Target, a bacterial tRNA-specific adenosine deaminase: MNNHKKPLAATNNVEAAGENDKRWMRLALNQAHKAAAAGETPIGAVVVHAGRVIGRGYNRRETRHDATEHAEIMAIRQASRYLKSWRLTDCELFVTLEPCLMCAGALINARIRRVVYAAADPKGGACGSVVSAQSLPLFHEIICEPGPFATESAELLRAFFKALRTRDRERGSSGQRRKQSLTGQKPISAVTKFLTIDQQEKTHGNN

Starting binder, a 113-residue nanobody: QVQLVESGGGLVQPGRSLRLSCAASGYTGDIFVMAWYRQAPGKQRELVASIAITGSTLYADSVKGRFTISRDNGKNTVYLQMNSLKPEDTAVYYCNVPLNDYWGQGTQVTVSS

Co-folded model of the target and the binder:
Amino acid sequence: MNNHKKPLAATNNVEAAGENDKRWMRLALNQAHKAAAAGETPIGAVVVHAGRVIGRGYNRRETRHDATEHAEIMAIRQASRYLKSWRLTDCELFVTLEPCLMCAGALINARIRRVVYAAADPKGGACGSVVSAQSLPLFHEIICEPGPFATESAELLRAFFKALRTRDRERGSSGQRRKQSLTGQKPISAVTKFLTIDQQEKTHGNN
Amino acid sequence: QVQLVESGGGLVQPGRSLRLSCAASGYTGDIFVMAWYRQAPGKQRELVASIAITGSTLYADSVKGRFTISRDNGKNTVYLQMNSLKPEDTAVYYCNVPLNDYWGQGTQVTVSS
Repeated sequence: MNNHKKPLAATNNVEAAGENDKRWMRLALNQAHKAAAAGETPIGAVVVHAGRVIGRGYNRRETRHDATEHAEIMAIRQASRYLKSWRLTDCELFVTLEPCLMCAGALINARIRRVVYAAADPKGGACGSVVSAQSLPLFHEIICEPGPFATESAELLRAFFKALRTRDRERGSSGQRRKQSLTGQKPISAVTKFLTIDQQEKTHGNN
Repeated sequence: QVQLVESGGGLVQPGRSLRLSCAASGYTGDIFVMAWYRQAPGKQRELVASIAITGSTLYADSVKGRFTISRDNGKNTVYLQMNSLKPEDTAVYYCNVPLNDYWGQGTQVTVSS
């Protein structure tokens, strides 16, 4: 008689959470690509609250001449402006690379509930690789866990650093570090433009 | 010396298509990301689309669903397929390699009835 015999909610809660994690990490990867298009290390982050993205950030360290301009810091600043609060209670952060010690500390200070990262960072990661900031007996308990798209994130980063090494080798051999100012007249598009997230290149990730 | 050479611009009617090409010559090694920017008269230069060597792409909201960026790994060439062109797409289109700050000379696209 009734075809709604069994709700799938009990078994699908874990799968639905996993699918939401993929959605949010995809948006963080789009932020990473914005960094890449700006010539920055391709790292991106989003802050999610109540099923909504309320903060976005991508790496801007070179553009802003500021060692602290990491994707996570930009994202939590934006989220705090959105909520009009330094407390990001019940917020989750998705980031394409495991947070460093500075960012892990900032996320704990901001009261972030959960951090999900794509690629591990064996050289600087503070969510399990070098240290586990979430294991410290601090005033706030934060969940840190790996998430989807680790391989895609790592490949983008690896390609970036390979290209940097090639560029640096060419610059070092010439000794012309400051002569590049001849292009100082080019239009500098330092303006951060709002961009639509496009997932076309990911539609064939299984290929 | 690396050179970026754009081609494929022109005058077309609304609703038609164009395909832009940009070939990088004199380049040794991998180009991490190649991008298309455009600048209309009296407006700021804006990113249209970019593609990383991994195949990852990004599009401006105004062109999403109409434009497709692609690259040929073997030729260091990037393409922009522009479908359903509108008068608002009229601009000079520039090829760019952001990591090295290389720019092409630009190619004019005019969409007019």

The site was mostly helical, formed by target residues near His33, Lys34 and Ala37 and by a largely nonpolar stretch from Leu156 to Leu164, followed by Arg167. Numbering is sequential along each chain and follows no antibody scheme. All structures and binding effects were computed rather than measured, and may be mistaken.

## Step 1: Position 99

Binder leucine 99, in CDR3, was changed to arginine. The leucine lay against target Phe160, Ala163, Leu164 and Arg167, with a backbone hydrogen bond to Arg167. The variant was predicted to bind far less strongly than the starting design. It could not be placed reliably, perhaps because a positive charge suits neither the nonpolar patch nor nearby Arg167.

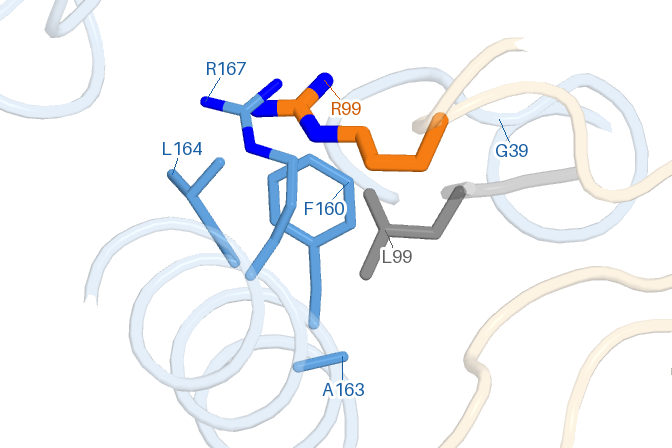
Leucine 99 (gray) to arginine (orange), with target Phe160, Ala163, Leu164 and Arg167 (blue). Here and below, any dashes link polar atoms that lie close in one sampled model; some don't hold up in repeat predictions, and the text doesn't count them.

## Step 2: Position 58

In CDR2, leucine 58, which touched target His33 and Lys34, was changed to tyrosine. With this change, predicted binding was enhanced, and the variant became the best design so far. Tyrosine kept both neighbors and also reached target Asn30, so its larger ring may have covered more of the helix.

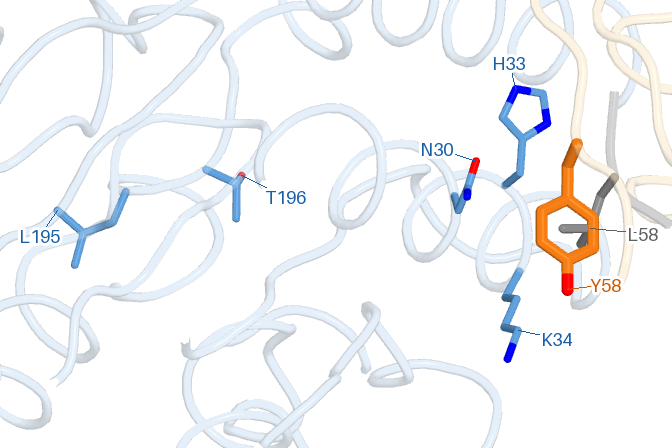
Leucine 58 to tyrosine, with target Asn30, His33 and Lys34.

## Step 3: Position 28

In CDR1, threonine 28, hydrogen-bonded to target Glu170, was changed to isoleucine. This binder was expected to hold the target about as well as the best design so far, which was retained. Isoleucine rested against Glu170, and that packing may have offset the lost bond.

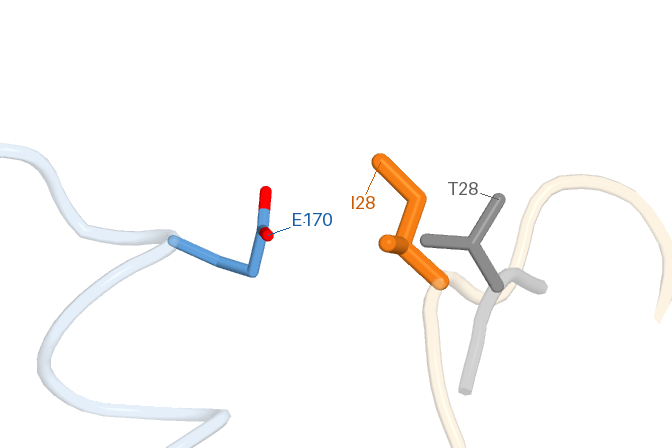
Threonine 28 to isoleucine, with target Glu170.

## Step 4: Positions 50 and 58

Two CDR2 changes were combined: serine 50 to phenylalanine and tyrosine 58 to histidine. The serine grazed target His33, while the tyrosine covered Asn30, His33 and Lys34. The predicted outcome was a large loss of affinity, and neither change was kept. No dependable bound structure emerged; crowding near His33 was plausible, but the two effects could not be separated.

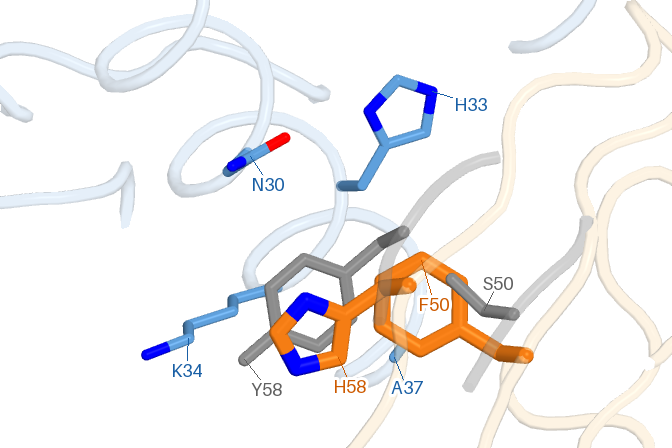
Serine 50 to phenylalanine and tyrosine 58 to histidine, with target Asn30, His33 and Lys34.

## Step 5: Positions 52 and 99

Alanine 52 to isoleucine, in CDR2, was paired with leucine 99 to arginine. The alanine just reached target His33 and Leu156, and the leucine occupied the Phe160 patch. The variant was predicted to bind less strongly than the best design so far and was set aside.

Ile52 packed against His33 and Leu156, whereas Arg99 touched target Gly39 and Phe160 and lost the leucine's other contacts. Elsewhere, the backbone of binder Gly29 bonded to target Glu170 and binder Pro98 reached target Ala38, while binder Phe32 left target Ala36. Given step 1, arginine was the likelier liability.

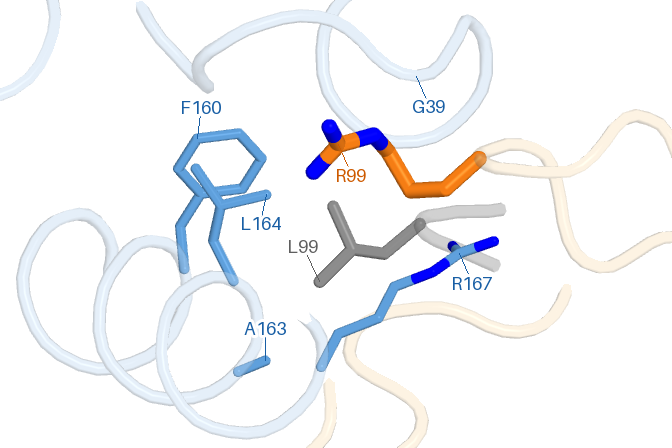
Leucine 99 to arginine, with target Gly39, Phe160 and Arg167.

## Step 6: Positions 28 and 99

Threonine 28 to isoleucine accompanied leucine 99 to arginine, replacing the binder's partners for target Glu170 and the Phe160 patch, respectively. With both applied, modelled binding was greatly reduced, and the pair was dropped. The binder's placement was uncertain. Since Ile28 alone had been neutral, arginine presumably caused the loss.

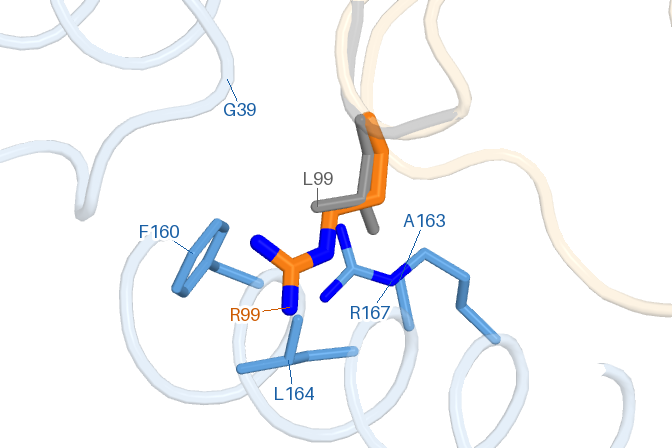
Leucine 99 to arginine, with the variant laid onto the earlier pose beside target Phe160, Leu164 and Arg167.

## Step 7: Positions 52 and 58

Alanine 52 to isoleucine was combined with tyrosine 58 to leucine. The alanine lightly touched target His33 and Leu156, and the tyrosine lay along Asn30, His33 and Lys34. This binder was predicted to hold the target better than the best design so far, and replaced it.

Ile52 packed against His33 and Leu156, while Leu58 gave up Asn30. Only Ile52 now distinguished the binder from the start, so the gain over that design belonged to it, probably through filling space that alanine had left empty.

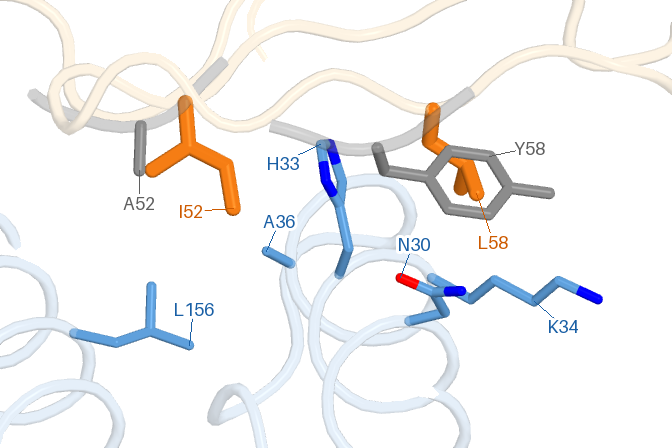
Tyrosine 58 to leucine and alanine 52 to isoleucine, with target Asn30, His33, Lys34 and Leu156.

## Step 8: Positions 57 and 99

Threonine 57 to alanine, in CDR2, was tried with leucine 99 to arginine. The threonine brushed target His33, and the leucine sat on the Phe160 patch. The computed outcome was a large drop in affinity, so neither change was carried forward.

Ala57 still brushed His33, but the binder shifted. Arg99 hydrogen-bonded to the target's Gly39 backbone and lay against Arg167, where like charges probably repelled. New contacts, including a salt bridge from binder Asp30 to target Lys162, evidently did not compensate.

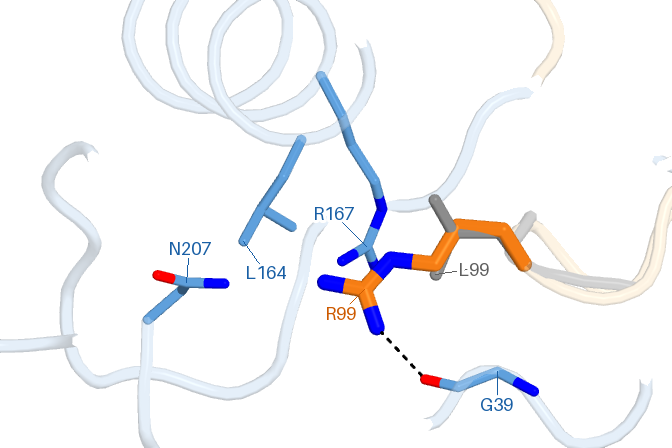
Leucine 99 to arginine, with the old binder laid onto the new pose beside target Gly39, Leu164 and Arg167.

## Step 9: Positions 30 and 99

Aspartate 30 to proline, in CDR1, was paired with leucine 99 to arginine. The aspartate had no consistent target contact, whereas the leucine covered the Phe160 patch. The variant was expected to bind much less strongly and was discarded. In a shifted pose, Pro30 grazed target Ala163 and Thr166, and Arg99 hydrogen-bonded to the target's Gly39 backbone. Lost nonpolar packing was a likely cause, although proline's share was unknown.

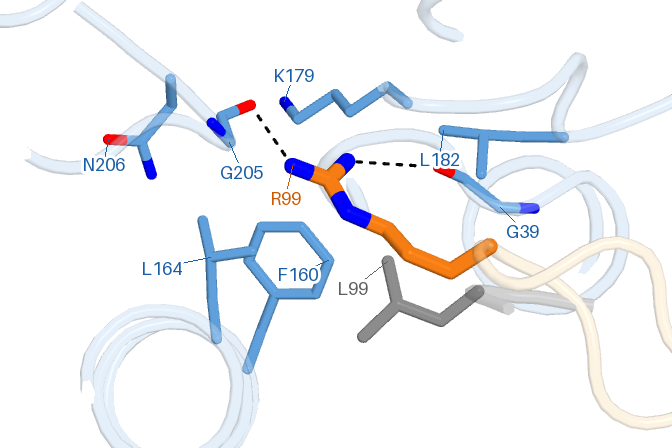
Leucine 99 to arginine, with the old binder laid onto the new pose beside target Gly39, Phe160 and Leu164.

## Step 10: Position 32

In CDR1, phenylalanine 32 was changed to leucine. Its ring contacted target Ala36, Leu156, Ala159, Phe160 and Ala163. With this change, predicted binding was sharply reduced, and phenylalanine stayed. Leu32 retained only Ala159 and Phe160, although binder Val33 picked up Ala36. The smaller side chain apparently could not span both sides of the site.

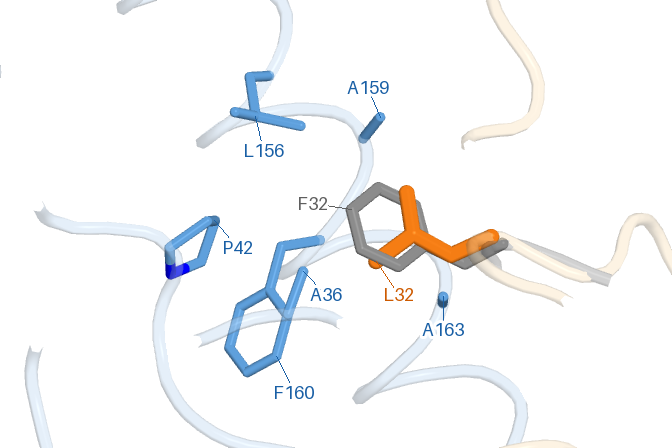
Phenylalanine 32 to leucine, with target Ala36, Leu156, Ala159, Phe160 and Ala163.

## Step 11: Positions 28 and 56

Threonine 28 to isoleucine was combined with serine 56 to phenylalanine, in CDR2. The threonine now only skimmed target Thr166 and Glu170, while the serine hydrogen-bonded to His33. This binder was expected to hold the target less well than the best design so far and was not kept.

Ile28 made the same light contacts. Phe56 lay against target Asn30 and His33, but the hydrogen bonds to His33 from binder Ser56 and Ser50 both disappeared, which may explain the loss.

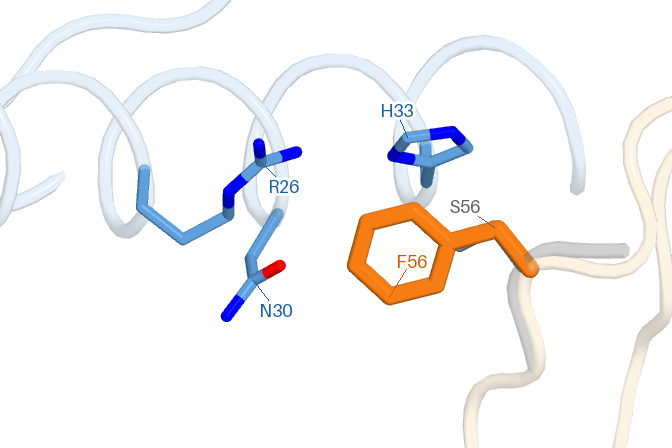
Serine 56 to phenylalanine, with the old binder laid onto the new pose beside target Arg26, Asn30 and His33.

## Step 12: Positions 56 and 99

Serine 56 to phenylalanine was tried with leucine 99 to arginine. The serine bonded to target His33, and the leucine rested on the Phe160 patch. The predicted outcome was a large loss of affinity, and both were dropped. No reliable pose was available to explain it, though each change had appeared in earlier unfavorable variants.

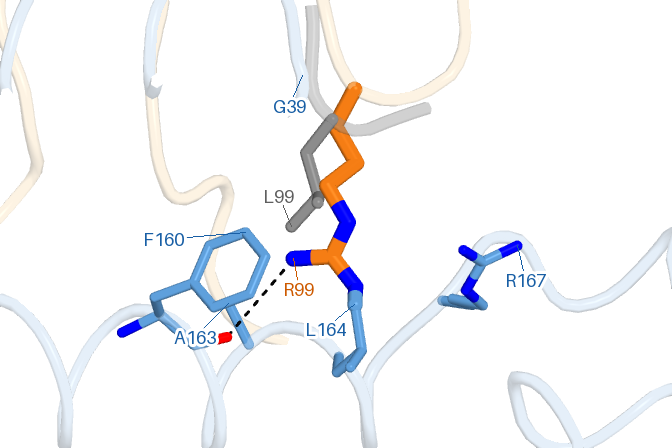
Leucine 99 to arginine, with target Phe160, Leu164 and Arg167.

## Step 13: Position 98

In CDR3, proline 98, which sat against target Ala37, was changed to leucine. The variant was predicted to bind far less strongly, so proline was retained. Leu98 touched target Ala37 and Ala38, but the binder moved. Proline's rigid ring may have held the loop in a shape that fitted the site.

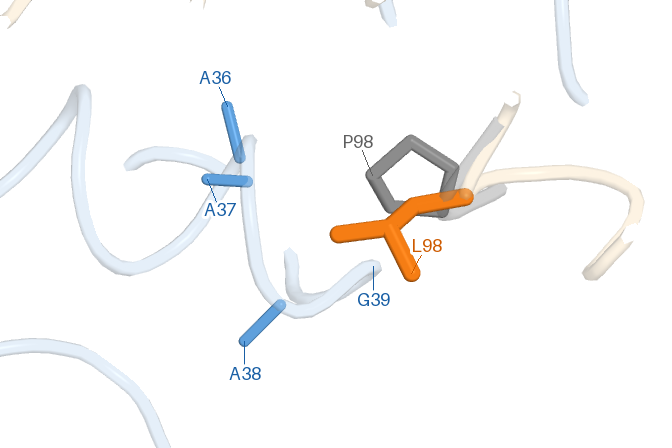
Proline 98 to leucine, with target Ala37 and Ala38.

## Step 14: Position 99

Leucine 99, seated on target Phe160, Ala163, Leu164 and Arg167, was changed to arginine alone, now in the Ile52 binder. With this change, computed binding was greatly reduced, and leucine stayed. The pose shifted, leaving Arg99 only glancing contacts with target Gly39, Leu164 and Arg167, consistent with a patch that prefers a nonpolar partner.

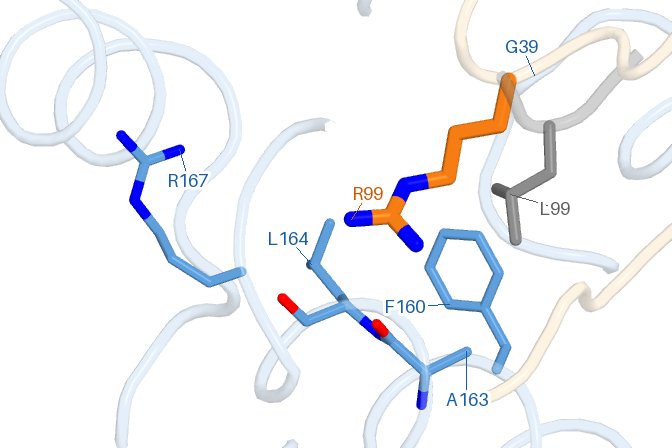
Leucine 99 to arginine, with target Gly39, Phe160, Leu164 and Arg167.

## Step 15: Position 57

Binder threonine 57, in light contact with target His33, was changed to leucine. This binder was predicted to hold the target better than the best design so far, and the change was kept. Leu57 also only grazed His33, so the contacts did not explain the gain.

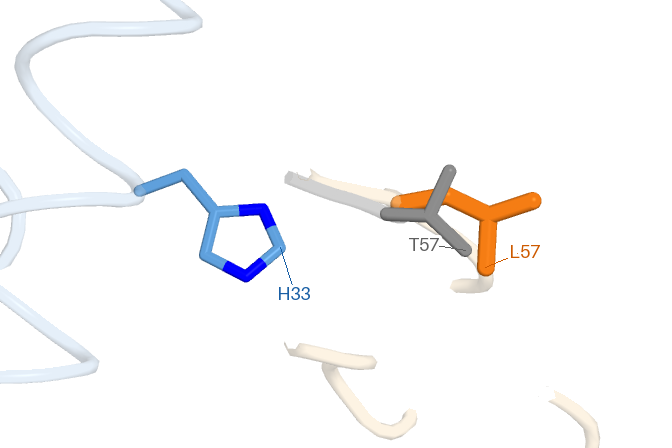
Threonine 57 to leucine, with target His33.

## Final design and target preferences

Best design overall: QVQLVESGGGLVQPGRSLRLSCAASGYTGDIFVMAWYRQAPGKQRELVASIIITGSLLYADSVKGRFTISRDNGKNTVYLQMNSLKPEDTAVYYCNVPLNDYWGQGTQVTVSS

It carried alanine 52 to isoleucine and threonine 57 to leucine. Its interface was modelled with confidence, and its predicted binding was far better than at the start.

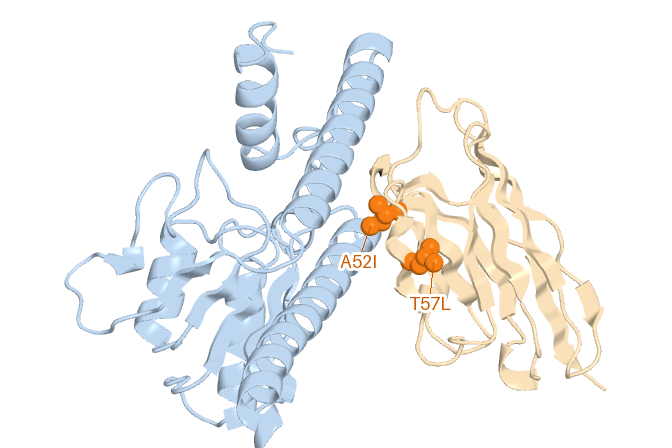
The final complex, with the target pale blue, the binder pale orange and side chains that differ from the start as orange spheres.

The predictions favored a nonpolar core on the binder: aromatic Phe32 spanning the site, Leu99 on the target's Phe160 patch, and Ile52 filling the space by target His33, Ala36 and Leu156. Around it they favored rigid Pro98 against target Ala37, and small polar Ser50 and Ser56 hydrogen-bonded to target His33. Leucine was preferred to threonine at binder position 57, position 58 accepted leucine or tyrosine, and position 28 tolerated isoleucine. The predictions argued against arginine at 99, leucine at 32 or 98 and, less certainly because they were never tested alone, bulky rings at 50 or 56.